Target, bacteriohemerythrin from Clostridium puniceum: MDFEKSIDKLDILIEKIVNHFDTEEEFLANMEYKDYDKHSKIHKNLIGKMFQLKQCYQNRELNPSAFFSFLADDVIIEHLINEDIQFFNLFSKS

Starting minibinder: SEEALRELIEKMKEILDNLDDPDDKEKLFKIVEEFREIAKILKEIMKELKKNGDIDARSAFSERFIQEFIRILEDEGIIERIEEIRRRQ

Backbone model:
């Protein structure tokens, strides 16, 4: 059933996102990023929200469009693309 | 936005060109690969939701943004540059 397959893919997606946050934190720690603690706290908050919304989605208590808007807009676009570019700017300076 | 994506890609290229430490290059490569994997999985999920009629116009815009992100990563040669760096190691 397409809904059950979407749950399986969500589990994989969330695992990849959590692993990516760990990779970022290792990189930022090695580079001594000045806002490391702020960045790490944002990661923890996003992870908590992802699992909360996943639980609601699994219980059919959350509109799929609302959940994927959170993942695409808040996790991918806002954090991975817009927020992460800020630390890349610090490392690309000459 | 598309401008933000282009800026991200240009910064990644600049960092790869200027980093001397192979371990730092490998970590940046891993970050880029993880971005691409995450975007591809999200795109697949959004396609399945569209088949079921479960996606609205806002999510469709987000899907197009993710598709453009994947396309720009692949077309700008950053993956190829990372693979070339790995071959030298």
């Amino acid at each position: 059933m397409d809904f059950e397959k979407s749950i399986d893919k969500l589990d994989i997606l969330i695992e990849k996102i959590v692993n990516h946050f760990d990779t970022e934190e290792e990189f930022l720690a090695n580079m001594e990023y000045k806002d490391y603690d702020k960045h790490s706290k944002i990661h923890k908050n996003l992870i908590g929200k992802m699992f909360q919304l996943k639980q609601c989605y699994q219980n059919r208590e959350l509109n799929p469009s609302a959940f994927f808007s959170f993942l695409a807009d808040d996790v991918i676009i806002e954090h991975l693309i817009n927020e992460d570019i800020q630390f890349f700017n610090l490392f690309s300076k000459s | 936005s598309e401008e933000a994506l282009r800026e991200l890609i240009e910064k990644m290229k600049e960092i790869l060109d200027n980093l001397d430490d192979p371990d730092d290059k490998e970590k940046l490569f891993k970050i880029v690969e993880e971005f691409r994997e995450i975007a591809k999985i999200l795109k697949e999920i959004m396609k399945e939701l569209k088949k079921n009629g479960d996606i609205d116009a806002r999510s469709a815009f987000s899907e197009r943004f993710i598709q453009e992100f994947i396309r720009i990563l692949e077309d700008e040669g950053i993956i190829e540059r990372i693979e070339e760096i790995r071959r030298r190691q």

Every structure and binding outcome described here was computed rather than measured.

## Design 1: position 37

The change p.Glu37Tyr was made to the binder, and the predicted outcome for binding was an improvement. Glu37, in helix 2, had formed a salt bridge with target Lys16, whereas the tyrosine found no steady partner. Elsewhere, binder Lys11 gained packing against target Phe88, and binder Leu42 against target Leu13. The salt bridge was apparently dispensable, though the local contacts did not explain the gain. This became the working design.

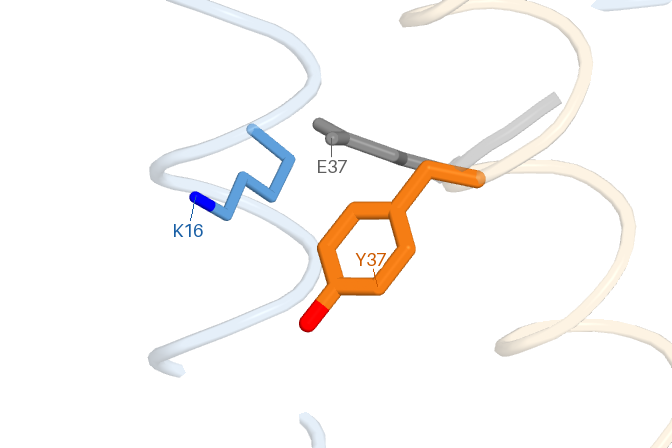
The p.Glu37Tyr change beside target Lys16, with the old side chain in gray, the new one in orange and the target residue in blue. These views use one predicted model apiece and draw its polar contacts as dashes; the text counts only contacts that most of the models share.

## Design 2: position 35

Against the target, p.Phe35Leu made for a better predicted binder. Both side chains at this helix 2 position lay against target His20 and Leu80, while binder Leu42 and Met46 gained contact with target Phe68. The smaller leucine may have let the helix settle more comfortably while keeping the site hydrophobic. The change was carried forward.

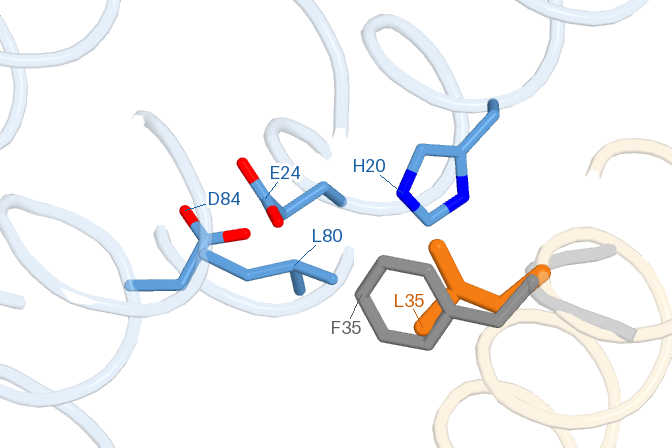
The p.Phe35Leu change among target His20, Glu24, Leu80 and Asp84.

## Design 3: position 19

In the model, p.Leu19Ile rendered the binder far less potent at binding the target. This loop residue switched partners from target Met31 to Phe91, and in helix 1, binder Lys11 and Ile15 lost contact with target Ser92. Isoleucine branches next to the backbone, which may have disturbed the loop and the helix leading into it. Leu19 was retained.

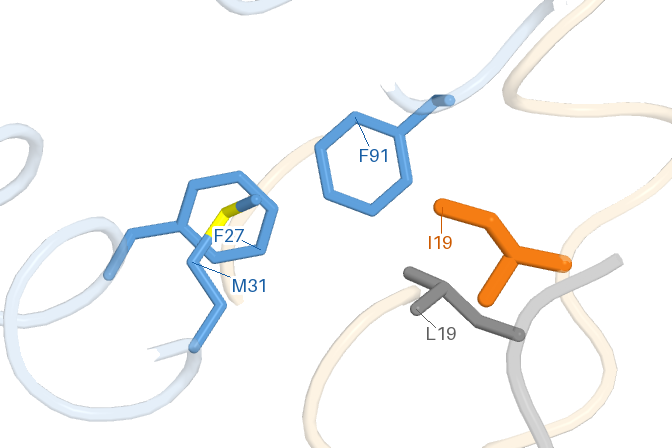
The p.Leu19Ile change with target Phe27, Met31 and Phe91.

## Design 4: positions 15, 19 and 28

For the p.Ile15Met/p.Leu19Val/p.Leu28Met variant, predicted binding to the target deteriorated. Met15 in helix 1 kept target Phe88 and Phe91 but lost Ser92, and Met28 in helix 2 kept target Phe27 but traded Phe88 for Phe91. Binder Val19 left target Met31 for Phe91, as the similarly branched isoleucine had. That parallel cast suspicion on position 19, but no change was isolated, and none was kept.

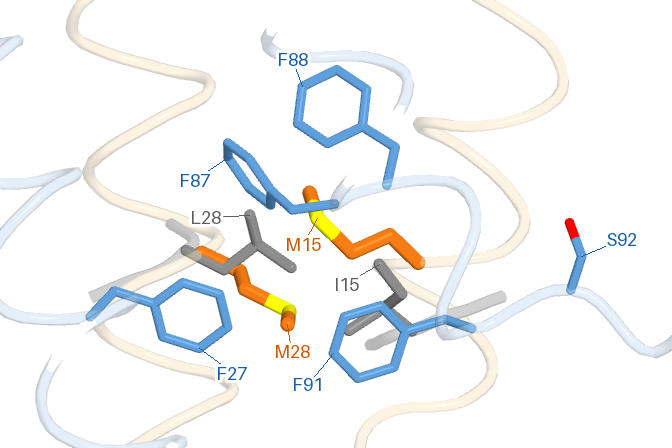
The p.Ile15Met/p.Leu28Met changes with target Phe27, Phe87, Phe88, Phe91 and Ser92.

## Design 5: position 38

Following p.Ile38Leu, computed affinity was roughly maintained relative to the working design. From the middle of helix 2, Ile38 had touched target Lys16, Ile17, His20 and Ile76, and leucine preserved all of these except Ile76. The site seemed to tolerate a differently shaped hydrophobic side chain of the same size. Ile38 stayed.

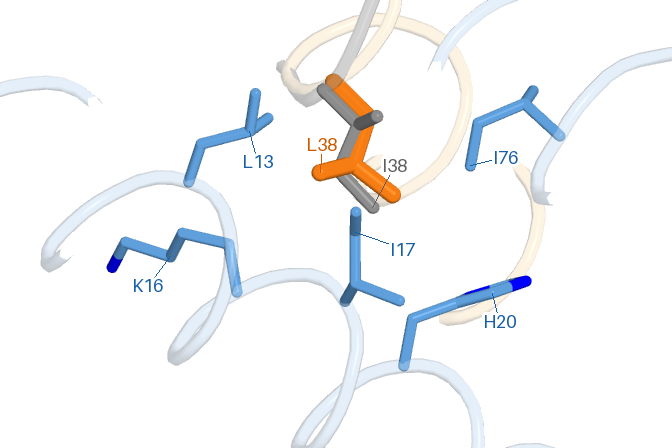
The p.Ile38Leu change amid target Leu13, Lys16, Ile17, His20 and Ile76.

## Design 6: position 46

The binder received p.Met46Glu, and the outcome was a decline in predicted binding. Both the old and the new helix 2 residue rested on target Phe68, so the difference probably lay in chemistry. A carboxylate is costly to shield from water and is a poorer partner for an aromatic face than methionine. The change was dropped.

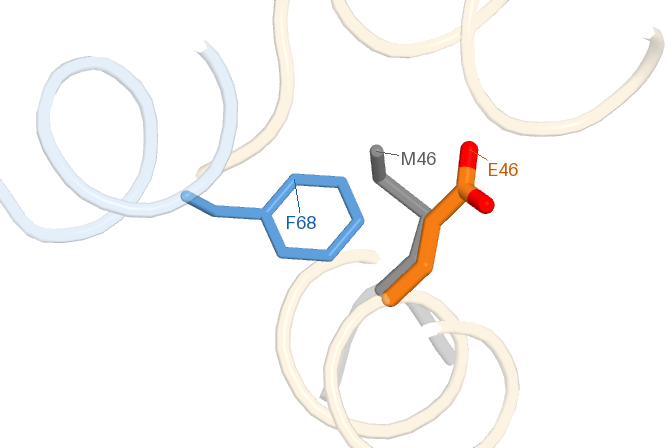
The p.Met46Glu change next to target Phe68.

## Design 7: position 42

The p.Leu42Ile change made for a worse binder in the prediction. Isoleucine met the same target residues from helix 2 as leucine had, namely Leu13, Phe68 and Ala72, and binder Asn18 and Ser59 even gained hydrogen bonds to the target. The contacts did not explain the decline, although isoleucine's lower helix propensity may have contributed. Leu42 remained.

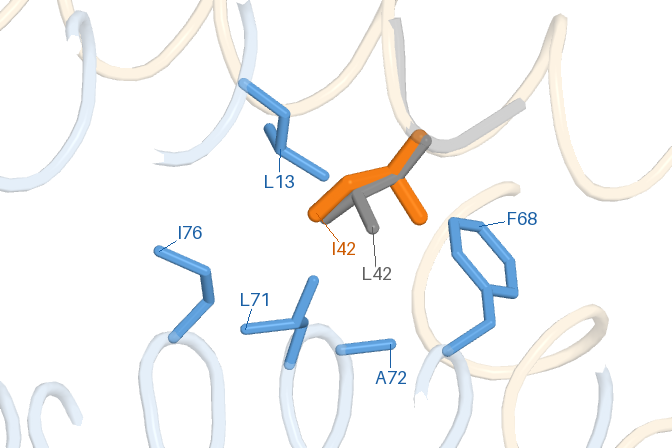
The p.Leu42Ile change among target Leu13, Phe68, Leu71, Ala72 and Ile76.

## Design 8: position 8

As modelled, p.Leu8Lys rendered the binder less potent at binding the target. Leu8 in helix 1 had nestled among target Leu80, Ile85 and Phe88, of which lysine reached only Ile85. Binder Lys11 also lost target Phe88 and Ser92. A charged group probably suited this hydrophobic patch poorly and shifted the helix, and the working design was left as it was.

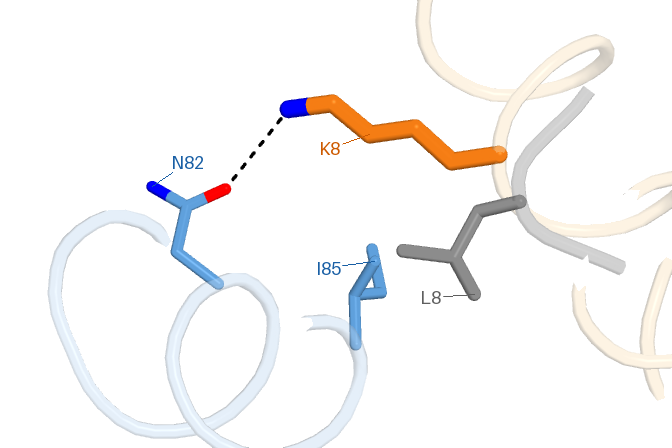
The p.Leu8Lys change near target Asn82 and Ile85, with the old binder laid onto the new pose.

## Design 9: position 8

For the p.Leu8Val variant, binding to the target was predicted to improve. Valine kept leucine's partners, target Leu80, Ile85 and Phe88, and added Ile81. Nearby, binder Leu5 reached target Ile77 and binder Glu7 reached target Ile85, although helix 2 gave up some contact with target Phe27 and Phe68. A shorter hydrophobic side chain may have let helix 1 approach more closely. Val8 joined the working design.

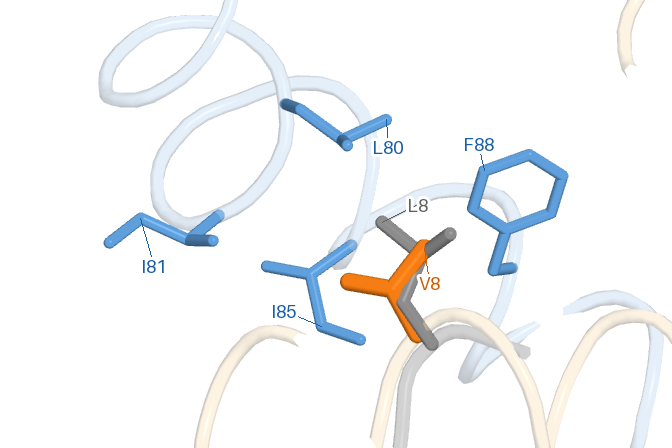
The p.Leu8Val change against target Leu80, Ile81, Ile85 and Phe88.

## Design 10: position 41

Predicted affinity following p.Ile41Thr stayed about level with that of the working design. Threonine kept this helix 2 position in touch with target Leu13, presumably through its methyl group, while binder Glu44 lost its salt bridge to target Lys9. Neither the larger side chain nor that bridge appeared essential. The change was not adopted here.

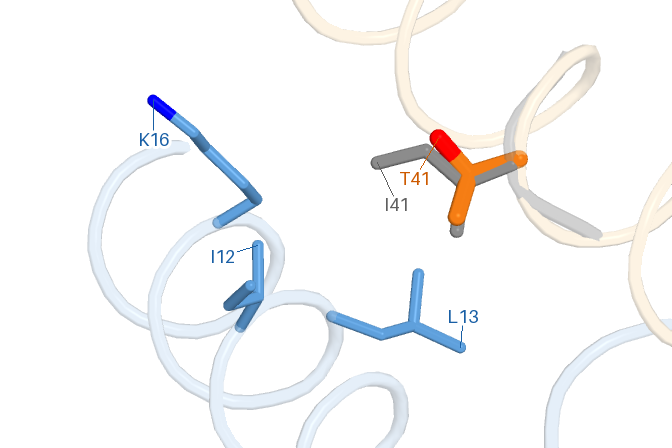
The p.Ile41Thr change with target Ile12, Leu13 and Lys16.

## Design 11: position 31

The change p.Ile31Met was made in helix 2, with essentially no effect on predicted binding. Methionine retained target His20, Glu24 and Phe27 and extended to target Thr23 and Phe88. Meanwhile, binder Val8 lost target Ile81, and binder Glu34 lost its hydrogen bond to target Asn19. The longer reach may have been offset by such losses, and Ile31 was kept.

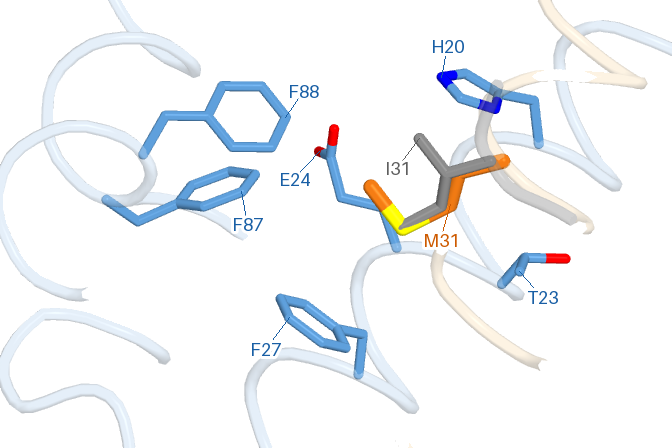
The p.Ile31Met change among target His20, Thr23, Glu24, Phe27, Phe87 and Phe88.

## Design 12: positions 5, 14 and 54

Against the target, p.Leu5Val/p.Glu14Asn/p.Asp54Asn made for a far worse predicted binder. In helix 1, Val5 lost leucine's hold on target Ile77 and Ile81, and Asn14 lost a glancing contact with target Ser92. In the loop after helix 2, Asn54 only grazed target Ser65, where Asp54 had made a backbone hydrogen bond. Both ends of the helix 1 interface and the loop were altered, so the cause could not be singled out. The set was discarded.

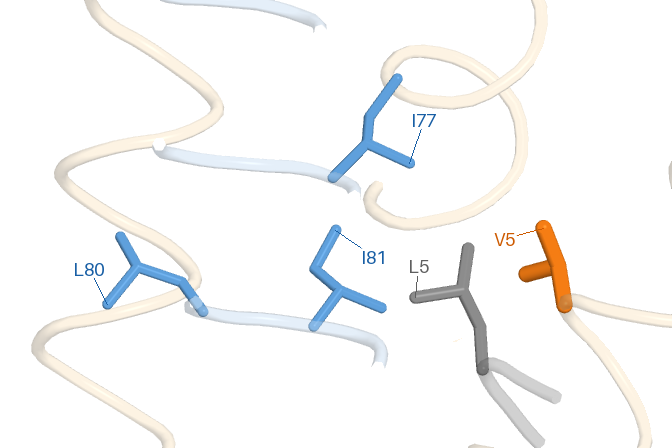
The p.Leu5Val change with target Ile77, Leu80 and Ile81.

## Design 13: positions 35, 38 and 44

Together, p.Leu35Gln/p.Ile38Thr/p.Glu44Gln in helix 2 rendered the binder less potent in the prediction. Gln35 still lay against target His20, but Thr38 kept only target Lys16, losing Ile17, His20 and Ile76. Gln44 gave up the salt bridge to target Lys9. Since that bridge had vanished harmlessly in design 10, the added polarity at 35 and 38 was the likelier, though unproven, cause. None of these was carried forward.

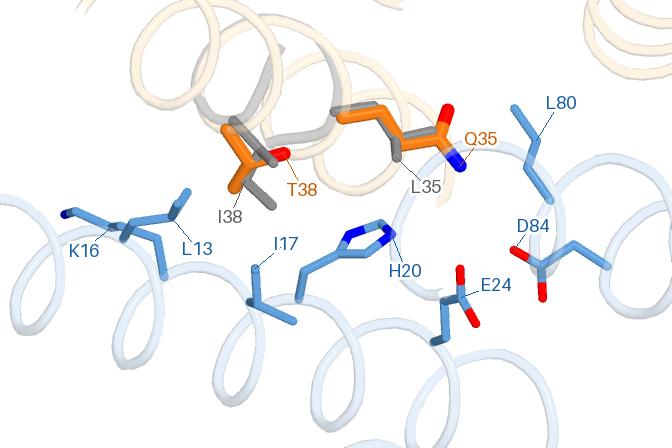
The p.Leu35Gln/p.Ile38Thr changes with target Leu13, Lys16, Ile17, His20, Glu24, Leu80 and Asp84.

## Design 14: position 34

For the p.Glu34Gln variant, modelled binding persisted about unchanged. Glutamine preserved the hydrogen bonds and packing from helix 2 to target His20 and Thr23, losing only the bond to target Asn19. Hydrogen bonding therefore seemed to matter more here than negative charge. The working design kept Glu34.

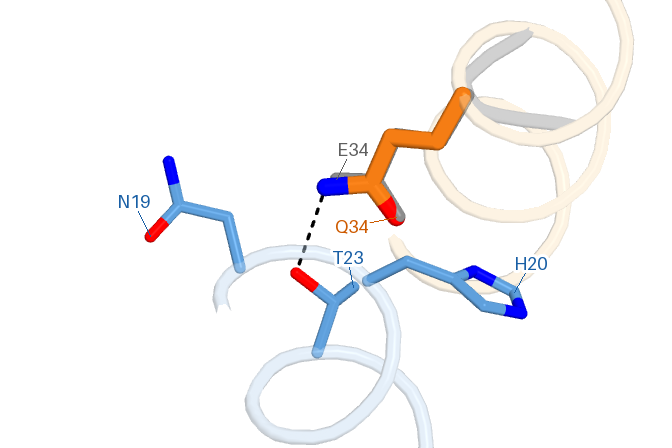
The p.Glu34Gln change facing target Asn19, His20 and Thr23.

## Design 15: positions 27, 41 and 46

Following p.Lys27Leu/p.Ile41Thr/p.Met46Tyr, all in helix 2, predicted affinity increased over the working design. Leu27 gave up lysine's salt bridge to target Glu26 but still lay against target Glu26 and Phe27, and Thr41 kept target Leu13. Tyr46 settled on target Phe68, which Met46 had by then only brushed. Binder Asp24 also gained a hydrogen bond to target Asn30, and binder Leu28 and Leu42 regained target Phe27 and Phe68, respectively.

Because p.Ile41Thr alone had been neutral, the benefit plausibly involved better packing around these aromatic rings, though positions 27 and 46 could not be separated. All three changes entered the working design.

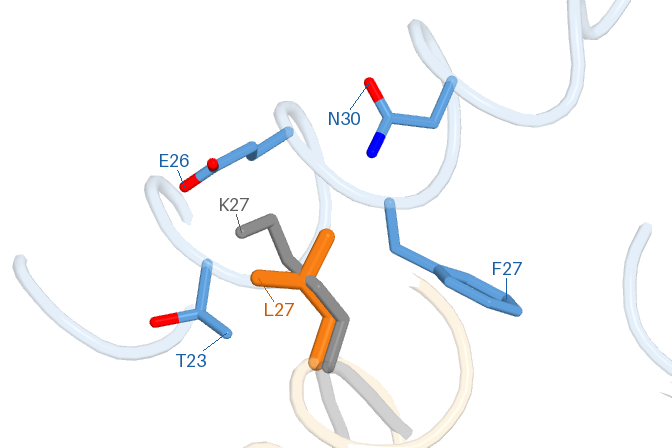
The p.Lys27Leu change with target Thr23, Glu26, Phe27 and Asn30.

## Design 16: position 38

The change p.Ile38Asp was introduced, and the computed outcome for binding was a decline. Aspartate stayed in touch with target Leu13 and Ile76 but lost Lys16, Ile17 and His20, forming no salt bridge despite the nearby lysine. Taken with the tolerated leucine and the threonine of design 13, this suggested a site suited to hydrophobic bulk. Ile38 was retained.

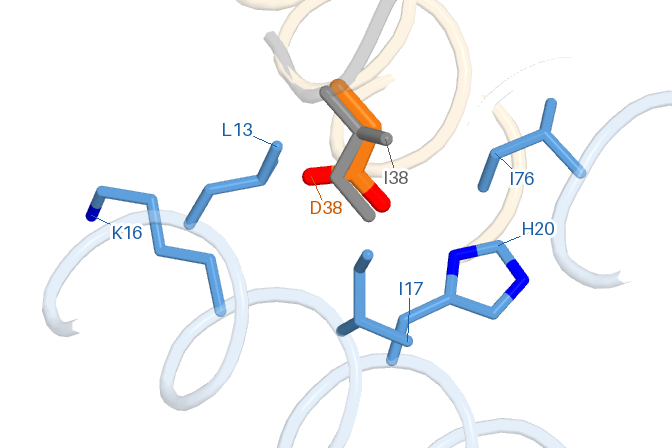
The p.Ile38Asp change amid target Leu13, Lys16, Ile17, His20 and Ile76.

## Design 17: positions 5, 8 and 54

The combination p.Leu5Val/p.Val8Ala/p.Asp54Tyr made for a far worse binder in the model. Val5 again lost target Ile77 and Ile81, and Ala8 kept target Ile85 while losing Leu80, Ile81 and Phe88. In the loop, Tyr54 leaned on target Pro64 as aspartate had. Stripping hydrophobic bulk from helix 1 was the most plausible explanation, although the tyrosine could not be ruled out. The changes were dropped.

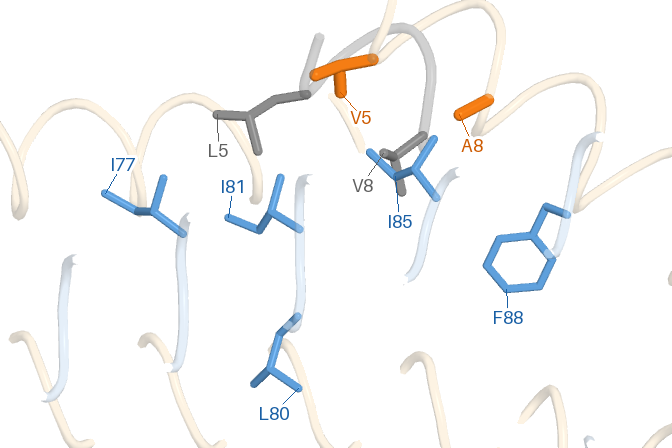
The p.Leu5Val/p.Val8Ala changes with target Ile77, Leu80, Ile81, Ile85 and Phe88.

## Design 18: position 27

By prediction, p.Leu27Phe rendered the binder far less potent at binding the target. Like leucine, phenylalanine touched target Glu26 and Phe27, but the hydrogen bond from binder Asp24 to target Asn30 disappeared. The rigid ring may have crowded the start of helix 2, though the contacts alone did not account for so large a drop. Leu27 stayed.

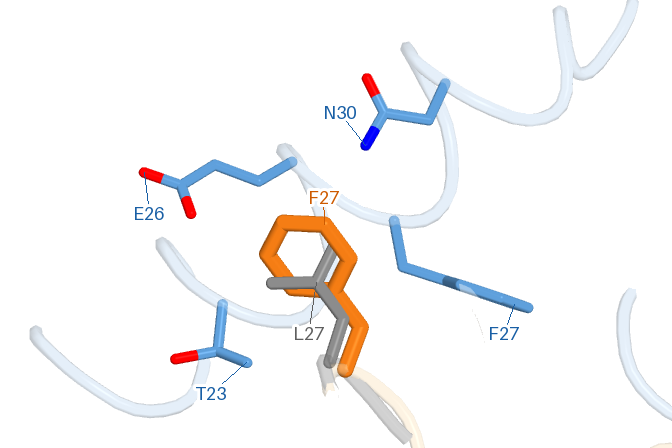
The p.Leu27Phe change beside target Thr23, Glu26, Phe27 and Asn30.

## Design 19: position 56

For the p.Asp56Tyr variant, binding was expected to deteriorate. Asp56, in the loop before helix 3, had hydrogen-bonded to target Ser65, whereas tyrosine merely rested against target Asn63 and Ser65. Binder Asp54 gained a backbone hydrogen bond to target Ser65 but left Pro64, and binder Glu48 lost its bond to the backbone of target Met1. A small hydrogen-bond acceptor probably fitted this loop better, and the change was not kept.

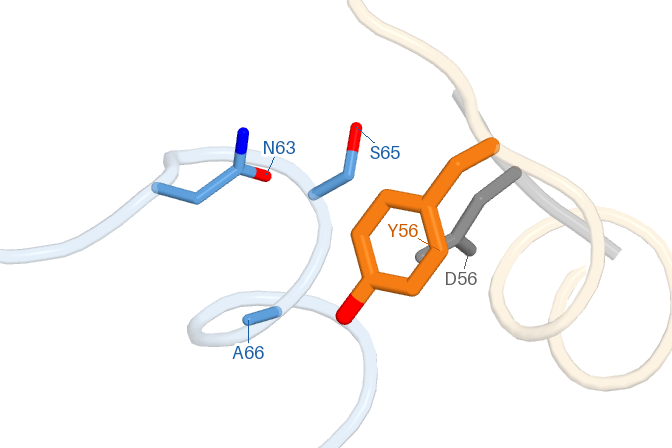
The p.Asp56Tyr change near target Asn63, Ser65 and Ala66.

## The final design

The best overall was design 15, which carried p.Leu8Val/p.Lys27Leu/p.Phe35Leu/p.Glu37Tyr/p.Ile41Thr/p.Met46Tyr. It was predicted to bind far better than the starting minibinder, and its interface was modelled with confidence.

Final sequence: SEEALREVIEKMKEILDNLDDPDDKELLFKIVEELRYIAKTLKEIYKELKKNGDIDARSAFSERFIQEFIRILEDEGIIERIEEIRRRQ

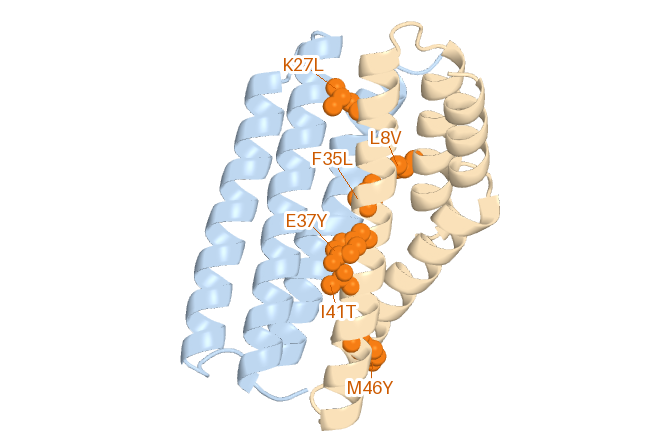
The whole final complex, with the target in pale blue, the binder in pale orange and the side chains that differ from the start as orange spheres.

## What this target wants from a binder

The predictions favored closely sized hydrophobic side chains. On binder helix 1, Leu5 and Val8 covered the target patch of Ile77, Leu80, Ile81, Ile85 and Phe88. On helix 2, Leu35, isoleucine or leucine at 38, and Leu42 followed the target surface from His20 past Leu13 to Phe68. Binder Leu27 and Tyr46, favored as part of a combination, met target Phe27 and Phe68, and binder Leu19 rested on target Met31.

The favored polar contacts were hydrogen bonds, from glutamate or glutamine at binder position 34 to target His20 and Thr23, and from binder Asp56 to target Ser65. Salt bridges from binder positions 27, 37 and 44 appeared dispensable, while position 31 tolerated methionine and position 41 threonine.

The predictions argued against charge at the hydrophobic binder positions 8, 38 and 46, isoleucine in place of leucine at 19 and 42, and aromatic rings at 27, 35 and 56. Combinations that shortened Leu5, or that made positions 35 and 38 polar, were also disfavored.